# Minibinder substitutions against a halobacterial Fic family protein

The target is a Fic family protein from Halobacteria.

Target sequence: MIENIREYIEESNKIEGVHEEQAVENSLAAWQYLQGKERLTHEVIRQAHLRIMERRQPDIAGEYRDCRVYVGGHVPPEPEQVKQLMTELLGAANRPETPVDALRWHVRFEKIHPFADGNGRVGRMLYWWHCRQIGVTPILFRAMDREGYYGLFRGGDASAD

Starting binder sequence: METKEELRERQREKLKRLREMLKKMQEKLEKAKGDPKLAAEAKEIVDLLKRIINRAKQMMKKAKSKREMKMVLFVMDSYLSQMSDLIEKYEKKQ

Here is the predicted structure of the unmutated complex.
Amino acid sequence: MIENIREYIEESNKIEGVHEEQAVENSLAAWQYLQGKERLTHEVIRQAHLRIMERRQPDIAGEYRDCRVYVGGHVPPEPEQVKQLMTELLGAANRPETPVDALRWHVRFEKIHPFADGNGRVGRMLYWWHCRQIGVTPILFRAMDREGYYGLFRGGDASAD
Amino acid sequence: METKEELRERQREKLKRLREMLKKMQEKLEKAKGDPKLAAEAKEIVDLLKRIINRAKQMMKKAKSKREMKMVLFVMDSYLSQMSDLIEKYEKKQ
Repeated sequence: MIENIREYIEESNKIEGVHEEQAVENSLAAWQYLQGKERLTHEVIRQAHLRIMERRQPDIAGEYRDCRVYVGGHVPPEPEQVKQLMTELLGAANRPETPVDALRWHVRFEKIHPFADGNGRVGRMLYWWHCRQIGVTPILFRAMDREGYYGLFRGGDASAD
Repeated sequence: METKEELRERQREKLKRLREMLKKMQEKLEKAKGDPKLAAEAKEIVDLLKRIINRAKQMMKKAKSKREMKMVLFVMDSYLSQMSDLIEKYEKKQ
């Protein structure tokens, strides 16, 4: 399994079409920040996003979106609902225990889509963080496999299953 | 449209493939006893396969909806691909 966080970040960035070395360094800084955290909070997630995005998109970095967004032909929640939905997702009842649990959490995070941009990179980093907390080896989301990965977000609401 | 039983059968098939990889690597570990570095690498792969097989069984037990069963299949496919790559790299060192 993969143990190299840099390789994971490189592949995660490639999924978004991001190839520059500075973006890898920004994501590494976010990962380093997360390593000291025992649980995820709104502030922890916002600070991870800040580190990933602040150089490239300082106007949105570290802040939940205040605008409507459209993703993959569906409409994520209204901006006013983002904080409440994230509060529910962060609840103890949703803490992952298996790789599928971590993946389900990731899918729910992406469906909430709390940021104006950078949700994929933050979300995949939080997936790895969850895997490390529960002692499981994370799967590698590879750019070459992105069709299968995007398939996780198509169709019905994963949380409603 | 696949039924839950069809999805379960696909999960069982993937679990069987993981078990076959484990058996193969256990045989390679035994044959590597003359080379401590190679034996240590084989043992790491064996231990990893044991852990992911146990996790796969847990996920299969917990998955109740078709959506959850498909997520289990996705995770198992990823494990199969990554373990196949590790085994291939190990074999090239022999």

All structures and outcomes described here are computed predictions, and none has been measured experimentally.

## Met25 to Ala

Binder Met25, in the first helix, makes no steady contact with the target. Judged against the starting design, Ala is predicted to confer improved binding. Ala25 makes no steady contact either, so the interface does not explain the gain. This candidate becomes the incumbent, the design on which further substitutions are made.

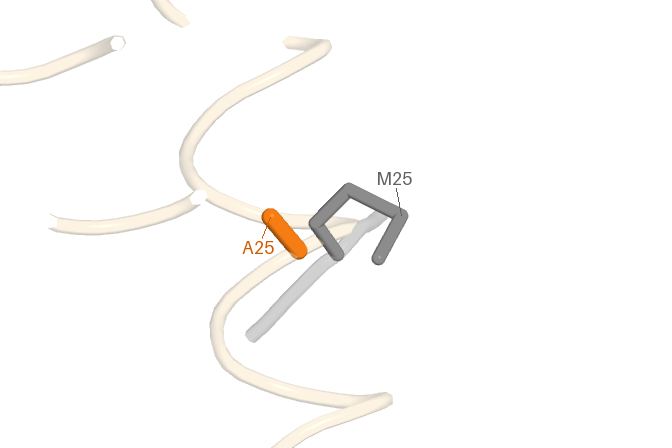
Met25 to Ala, with the old side chain gray and the new one orange; target residues, blue in close-ups, are too distant to be drawn here. Each close-up shows one of several predicted models, with close polar atoms joined by dashes; the text follows the consensus of the predictions, so the two can differ.

## Met71 to Leu and Phe74 to Trp

In the binder's third helix, Met71 rests on target Leu103 and Arg104, while Phe74 sits among target Leu103, Ile139, Gly148, Tyr149 and Leu152. If this pair is tested, it should come out behind the incumbent.

Leu71 shifts to target Val100, and Trp74 reaches target Phe141 but leaves Gly148 and Tyr149. Binder Ser81 also loses its hydrogen bond to target Arg142. The larger ring may fit this hydrophobic pocket poorly, though Leu71 could share the blame.

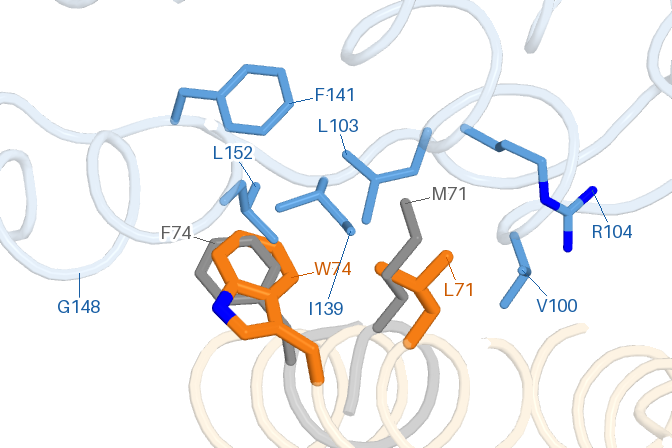
Phe74 to Trp and Met71 to Leu, with target Val100, Leu103, Ile139, Phe141 and Leu152.

## Arg67 to Phe

Binder Arg67, in the third helix, lies near the like charge of target Lys111. The predicted effect of Phe on binding, judged against the incumbent, is a large reduction.

Phe67 lies against target Val107 and Ala158, while binder Arg55 and Tyr79 lose their hydrogen bonds to the backbone of target Ile134 and Thr137. Removing a repulsion ought to help, so the local contacts do not explain the result.

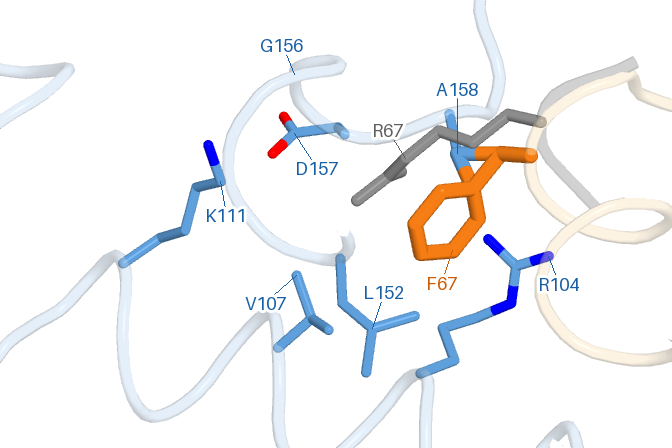
Arg67 to Phe, with target Val107, Lys111 and Ala158.

## Gln82 to Arg

Gln82, in the binder's third helix, touches target Ile2, Ile139 and Leu140 and hydrogen bonds to the backbone of Pro138 and Leu140. In silico, Arg should lower affinity for the target.

Arg82 finds no steady partner, and binder Tyr79 loses its hold on target Thr137. The glutamine amide can both donate and accept hydrogen bonds, which probably suits this exposed loop backbone better than a longer side chain that only donates.

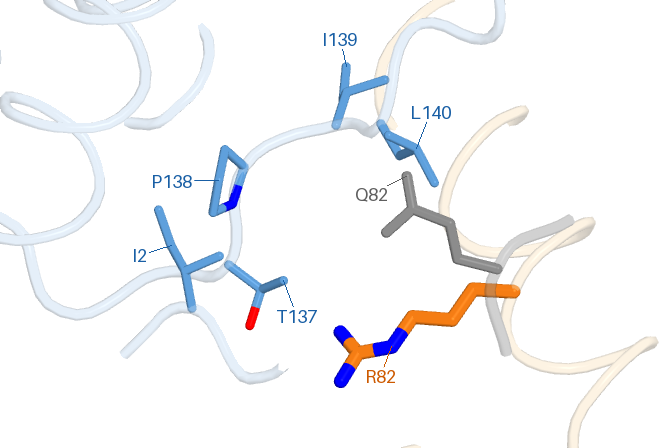
Gln82 to Arg, with target Ile2, Pro138, Ile139 and Leu140.

## Met71 to Leu, Phe74 to Arg and Gln82 to Asp

Binder Met71 covers target Leu103 and Arg104, Phe74 fills the adjacent pocket, and Gln82 bonds to the target loop at Pro138 and Leu140. Set against the incumbent, this variant is predicted to bind far more weakly.

The model cannot place the binder with confidence, so there are no new contacts to read. Burying a charge at position 74 is plausibly costly, and Asp82 has no side-chain donor for the loop, but these effects are not separated.

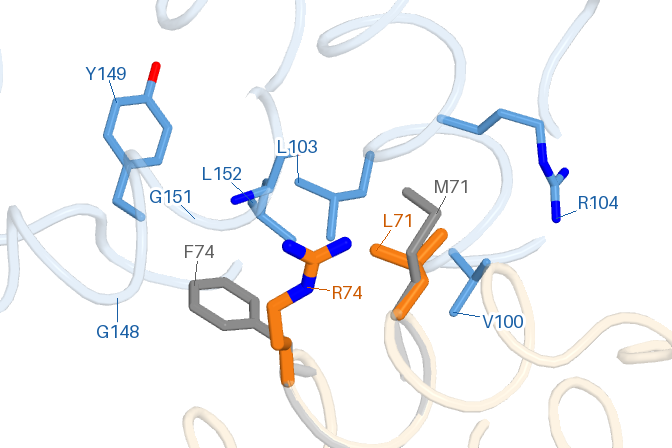
Phe74 to Arg and Met71 to Leu, laid onto the earlier design's pose, with target Leu103, Arg104, Tyr149 and Leu152.

## Val75 to Gln and Gln82 to Arg

Val75, in the binder's third helix, grazes target Pro99, Val100, Leu103 and Ile139, and Gln82 holds the target's loop backbone. Judged against the incumbent, the pair is expected to confer greatly diminished binding.

Again no reliable pose emerges. Arg82 alone carries a smaller penalty, which suggests that Gln75 adds to the damage, perhaps by bringing a polar amide into nonpolar surroundings.

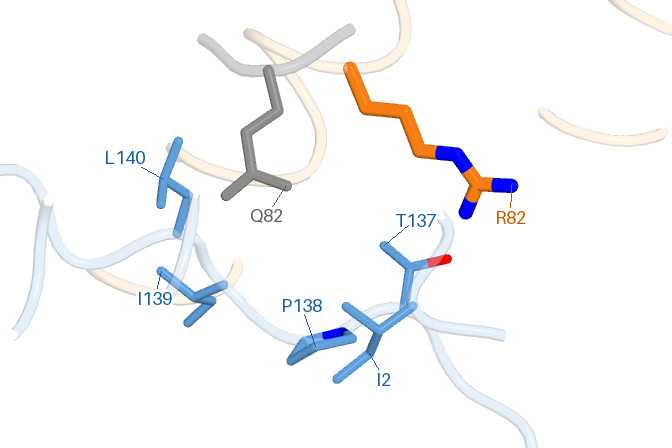
Gln82 to Arg, with target Thr137, Pro138, Ile139 and Leu140.

## Leu48 to Ile and Val72 to Gln

Leu48, in the binder's second helix, leans on target Thr137, and Val72, in the third, on target Val100. If tested, this candidate should finish far behind the incumbent.

Ile48 only brushes target Met1, and Gln72 keeps little contact with Val100. Binder Lys62 loses a salt bridge to target Asp101, and Phe74 leaves target Leu103. Altered branching and added polarity may each loosen the fit.

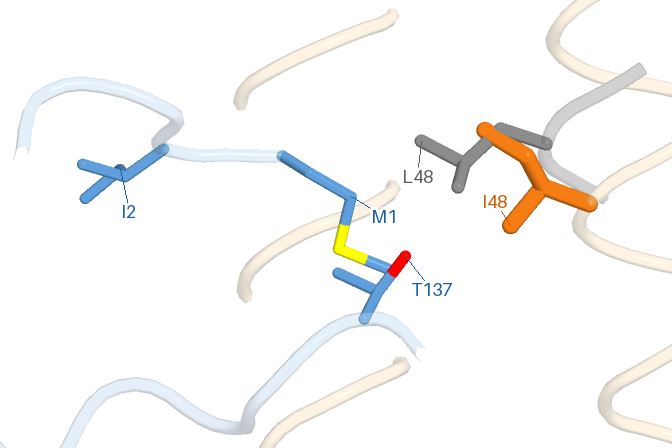
Leu48 to Ile, with target Met1, Ile2 and Thr137.

## Arg51 to Lys and Asn54 to Lys

Neither Arg51 nor Asn54, both in the binder's second helix, touches the target steadily. The computed effect of the two lysines on binding is an improvement over the incumbent.

They form no steady contacts either, leaving the gain unexplained by the interface. Lysine favors a helix more than asparagine does, which might contribute. Both substitutions are carried forward.

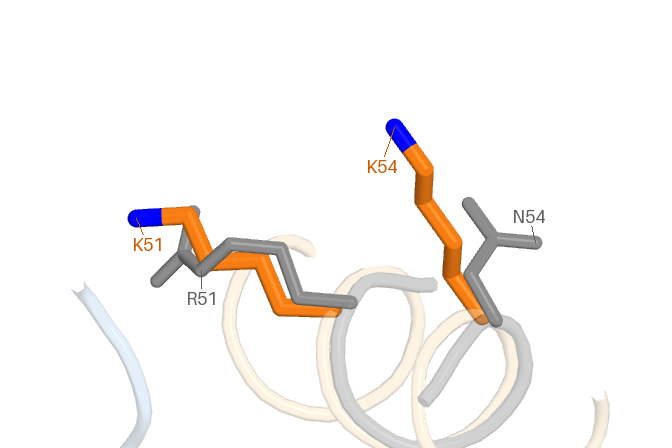
Arg51 to Lys and Asn54 to Lys, with no target residue close enough to draw.

## Ser81 to Thr

Ser81, in the binder's third helix, makes only glancing contact with target Arg142. In silico, Thr should leave affinity about the same. It keeps both the hydroxyl and the marginal contact, so the extra methyl group seems to matter little. The incumbent stays.

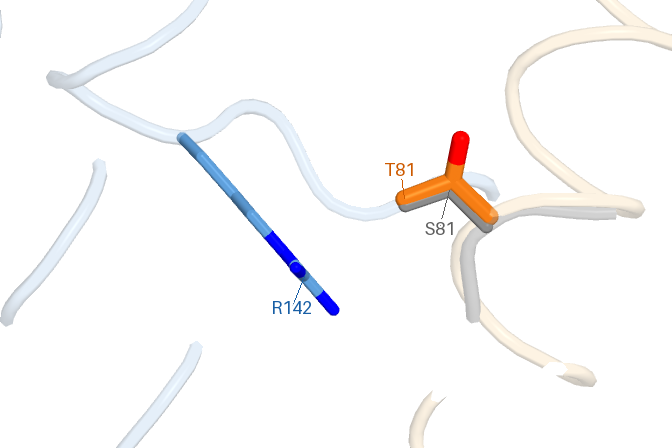
Ser81 to Thr, with target Arg142.

## Lys37 to Glu, Arg67 to Phe and Ser81 to Thr

Lys37, in the binder's second helix, has no steady target partner. In the incumbent's model, binder Arg67 now forms a salt bridge with target Asp161, and Ser81 skims target Arg142. Of variant and incumbent, the variant is predicted to bind more weakly.

Phe67 trades the salt bridge for contact with target Gly155 and Gly156, while Glu37 stays clear of the target and Thr81 still skims Arg142. Since Thr81 alone is about neutral, the cost probably comes from one or both of the other substitutions.

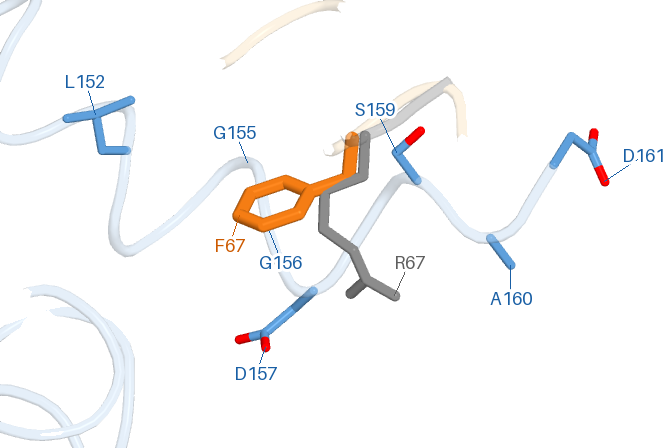
Arg67 to Phe, with target Gly155, Gly156 and Asp161.

## Met59 to Ser, Glu68 to Asp and Ser81 to Thr

Met59, in the binder's second helix, lies on target Pro99 and Val100. In the third helix, Glu68 pairs with target Arg104 and Ser81 lightly touches target Arg142. Judged against the incumbent, the three substitutions confer improved binding in the model.

Ser59 retains Val100, Asp68 keeps the salt bridge, and Thr81 changes little. Binder Met71 gains contact with target Val107, and Leu86 with target Ile2. Shorter side chains at 59 and 68 may let the helices settle better, though neither is tried alone. All three are kept.

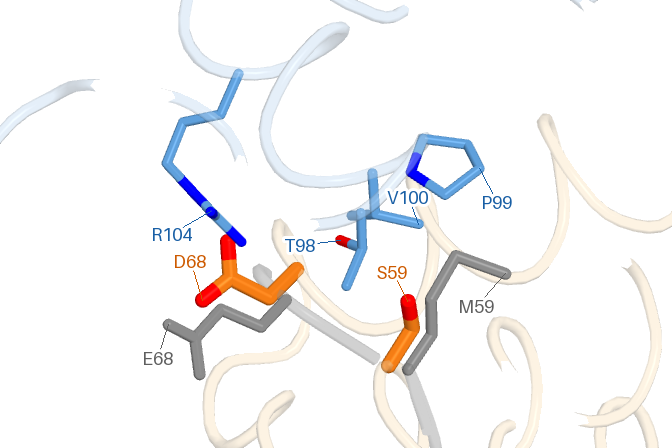
Met59 to Ser and Glu68 to Asp, with target Pro99, Val100 and Arg104.

## Phe74 to Met and Thr81 to Lys

Binder Phe74 nestles among target Ile139, Phe141, Gly148, Tyr149 and Leu152, and Thr81 is just within reach of target Arg142. If this pair is tested, it should fall far behind the incumbent.

Met74 retains only Ile139 and Leu152, and binder Gln82 loses its hydrogen bond to target Leu140. A flexible chain probably fills the pocket less well than a flat ring. Lys81 also brings a positive charge near Arg142, which may add to the loss.

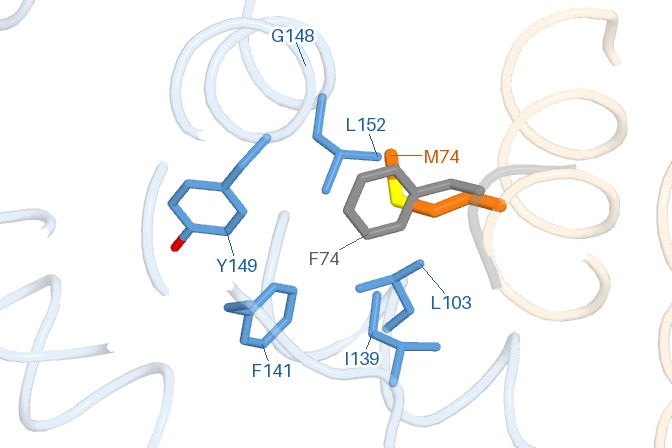
Phe74 to Met, with target Ile139, Phe141, Gly148, Tyr149 and Leu152.

## Glu44 to Phe, Gln58 to Asp and Tyr79 to Asp

In the binder's second helix, Glu44 has no steady target contact and Gln58 touches target Thr98. Tyr79, in the third, lies across target Pro99, Thr137 and Ile139 and hydrogen bonds to the Thr137 backbone. The predicted effect of these substitutions is a large reduction in binding relative to the incumbent.

The binder shifts, and none of the new residues holds a steady contact. Losing the tyrosine's broad surface and hydrogen bond is a likely cause, although it is not isolated.

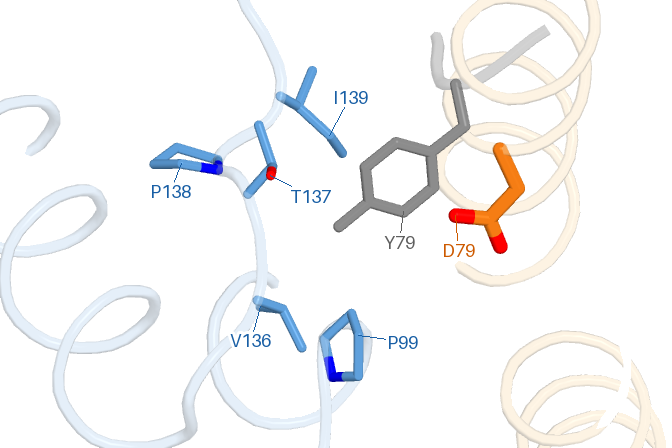
Tyr79 to Asp, with target Pro99, Thr137 and Ile139.

## Leu86 to Lys

Leu86, late in the binder's third helix, rests against target Met1 and Ile2. In silico, Lys should lower affinity for the target. Lys86 forms a salt bridge with target Glu3 but gives up both hydrophobic contacts, and an exposed ion pair is probably worth less than that packing.

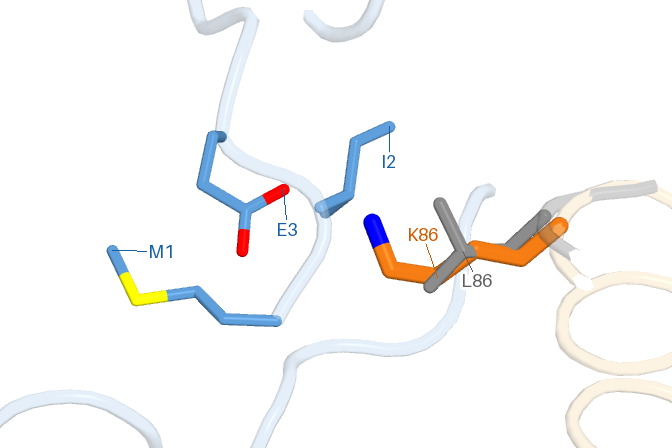
Leu86 to Lys, with target Met1, Ile2 and Glu3.

## Gln58 to Ile

Binder Gln58 sits against Thr98, in a target loop. Compared with the incumbent, the Ile variant is predicted to bind more tightly. Ile58 keeps the same partner, and its nonpolar surface may match the threonine methyl group better than an amide does. This candidate is the new incumbent.

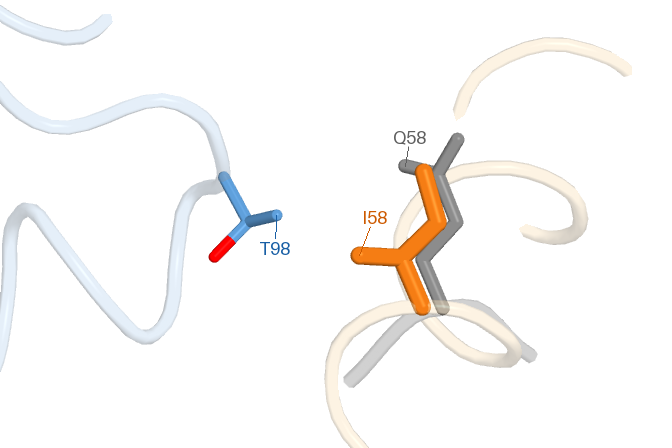
Gln58 to Ile, with target Thr98.

## Glu41 to Met and Tyr79 to Arg

Glu41, in the binder's second helix, makes no steady target contact, while Tyr79 spans target Pro99, Thr137 and Ile139 and bonds to the Thr137 backbone. Judged against the incumbent, the pair is predicted to confer sharply diminished binding.

Met41 gains no partner. Arg79 keeps the hydrogen bond and Ile139 but loses the packing against Pro99 and Thr137, and binder Ile58 comes off target Thr98. The ring therefore seems to matter beyond the hydrogen bond, though a cost from Met41 cannot be excluded.

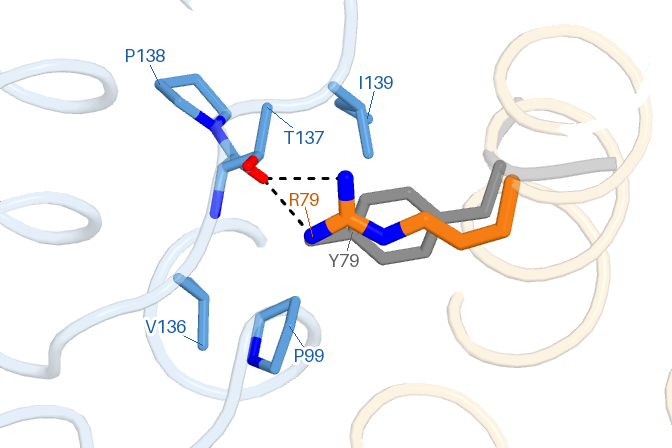
Tyr79 to Arg, with target Pro99, Thr137 and Ile139.

## Arg67 to Phe

Binder Arg67 is now near target Lys111 and hydrogen bonds to the backbone of target Leu152. If Phe is tested here, it should come out roughly level with the incumbent.

Phe67 only grazes target Val107, Leu152, Gly156, Asp157 and Asp161. Relief of repulsion may offset the lost hydrogen bond. Given the earlier large penalty, this substitution's effect appears to depend on the rest of the binder. Arg67 stays.

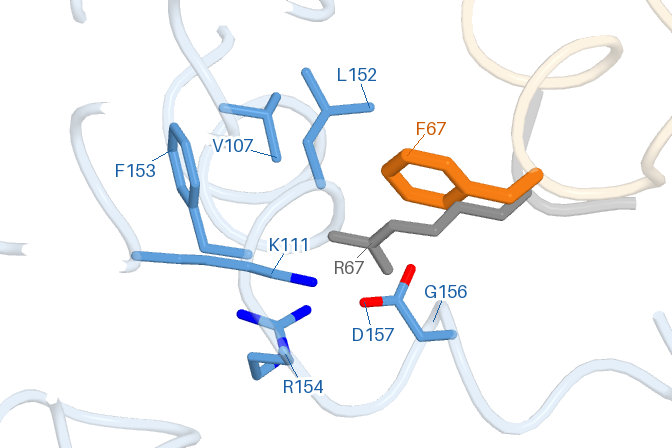
Arg67 to Phe, with target Val107, Lys111, Leu152, Gly156 and Asp157.

## Arg55 to Ala and Leu86 to Ile

Arg55, in the binder's second helix, hydrogen bonds to the backbone of target Glu97 and Ile134 and lies on Pro99 and Val136. Binder Leu86 touches target Ile2. The modelled effect of the pair on binding is an improvement over the incumbent.

Ala55 keeps only faint contact with target Thr98, Pro99 and Val136, while Ile86 stays on Ile2. Binder Glu44 gains a hydrogen bond to the Ile2 backbone, and binder Ile52 meets target Thr137. Removing the bulky arginine may let the second helix seat better, but Ile86 may also contribute. Both are kept.

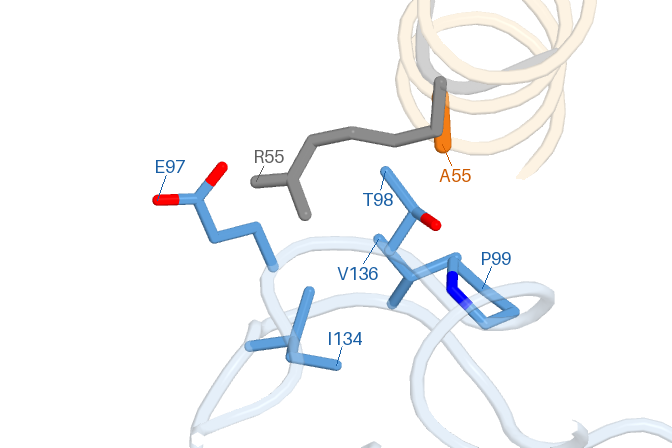
Arg55 to Ala, with target Glu97, Thr98, Pro99, Ile134 and Val136.

## The final design and what the target wants

The best design overall carries Ala25, Lys51, Lys54, Ala55, Ile58, Ser59, Asp68, Thr81 and Ile86. It is predicted to bind far better than the start, with a confidently modelled interface.

Final binder sequence: METKEELRERQREKLKRLREMLKKAQEKLEKAKGDPKLAAEAKEIVDLLKKIIKAAKISMKKAKSKRDMKMVLFVMDSYLTQMSDIIEKYEKKQ

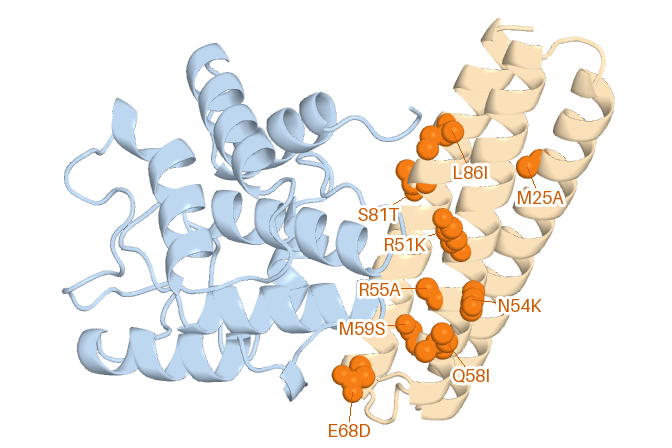
The final complex, with the target pale blue, the binder pale orange and the side chains that differ from the start as orange spheres.

The predictions favor a hydrophobic center on the binder's third helix. Phe74 fills the pocket lined by target Leu103, Ile139, Gly148, Tyr149 and Leu152, with binder Met71, Val72 and Val75 covering the neighboring surface around target Val100 and Leu103. The target loop from Thr137 to Leu140 is best served by the ring and hydroxyl of binder Tyr79 and the amide of Gln82.

Around this center, the models favor nonpolar side chains at binder position 58, against target Thr98, and at 48 and 86, against target Ile2. Small residues are accommodated at binder positions 55 and 59. Complementary charges line the rim: binder Lys62 pairs with target Glu97 and Asp101, Asp68 with target Arg104, and Asp85 with target Arg142.

The predictions argue against charge at binder positions 74, 79, 82 and 86, glutamine at 72 or 75, and replacing Phe74 with either a larger ring or a flexible chain. Most of these warnings rest on combined substitutions, and only Arg82 and Lys86 are isolated. Phe at binder position 67 brings no predicted gain in any candidate.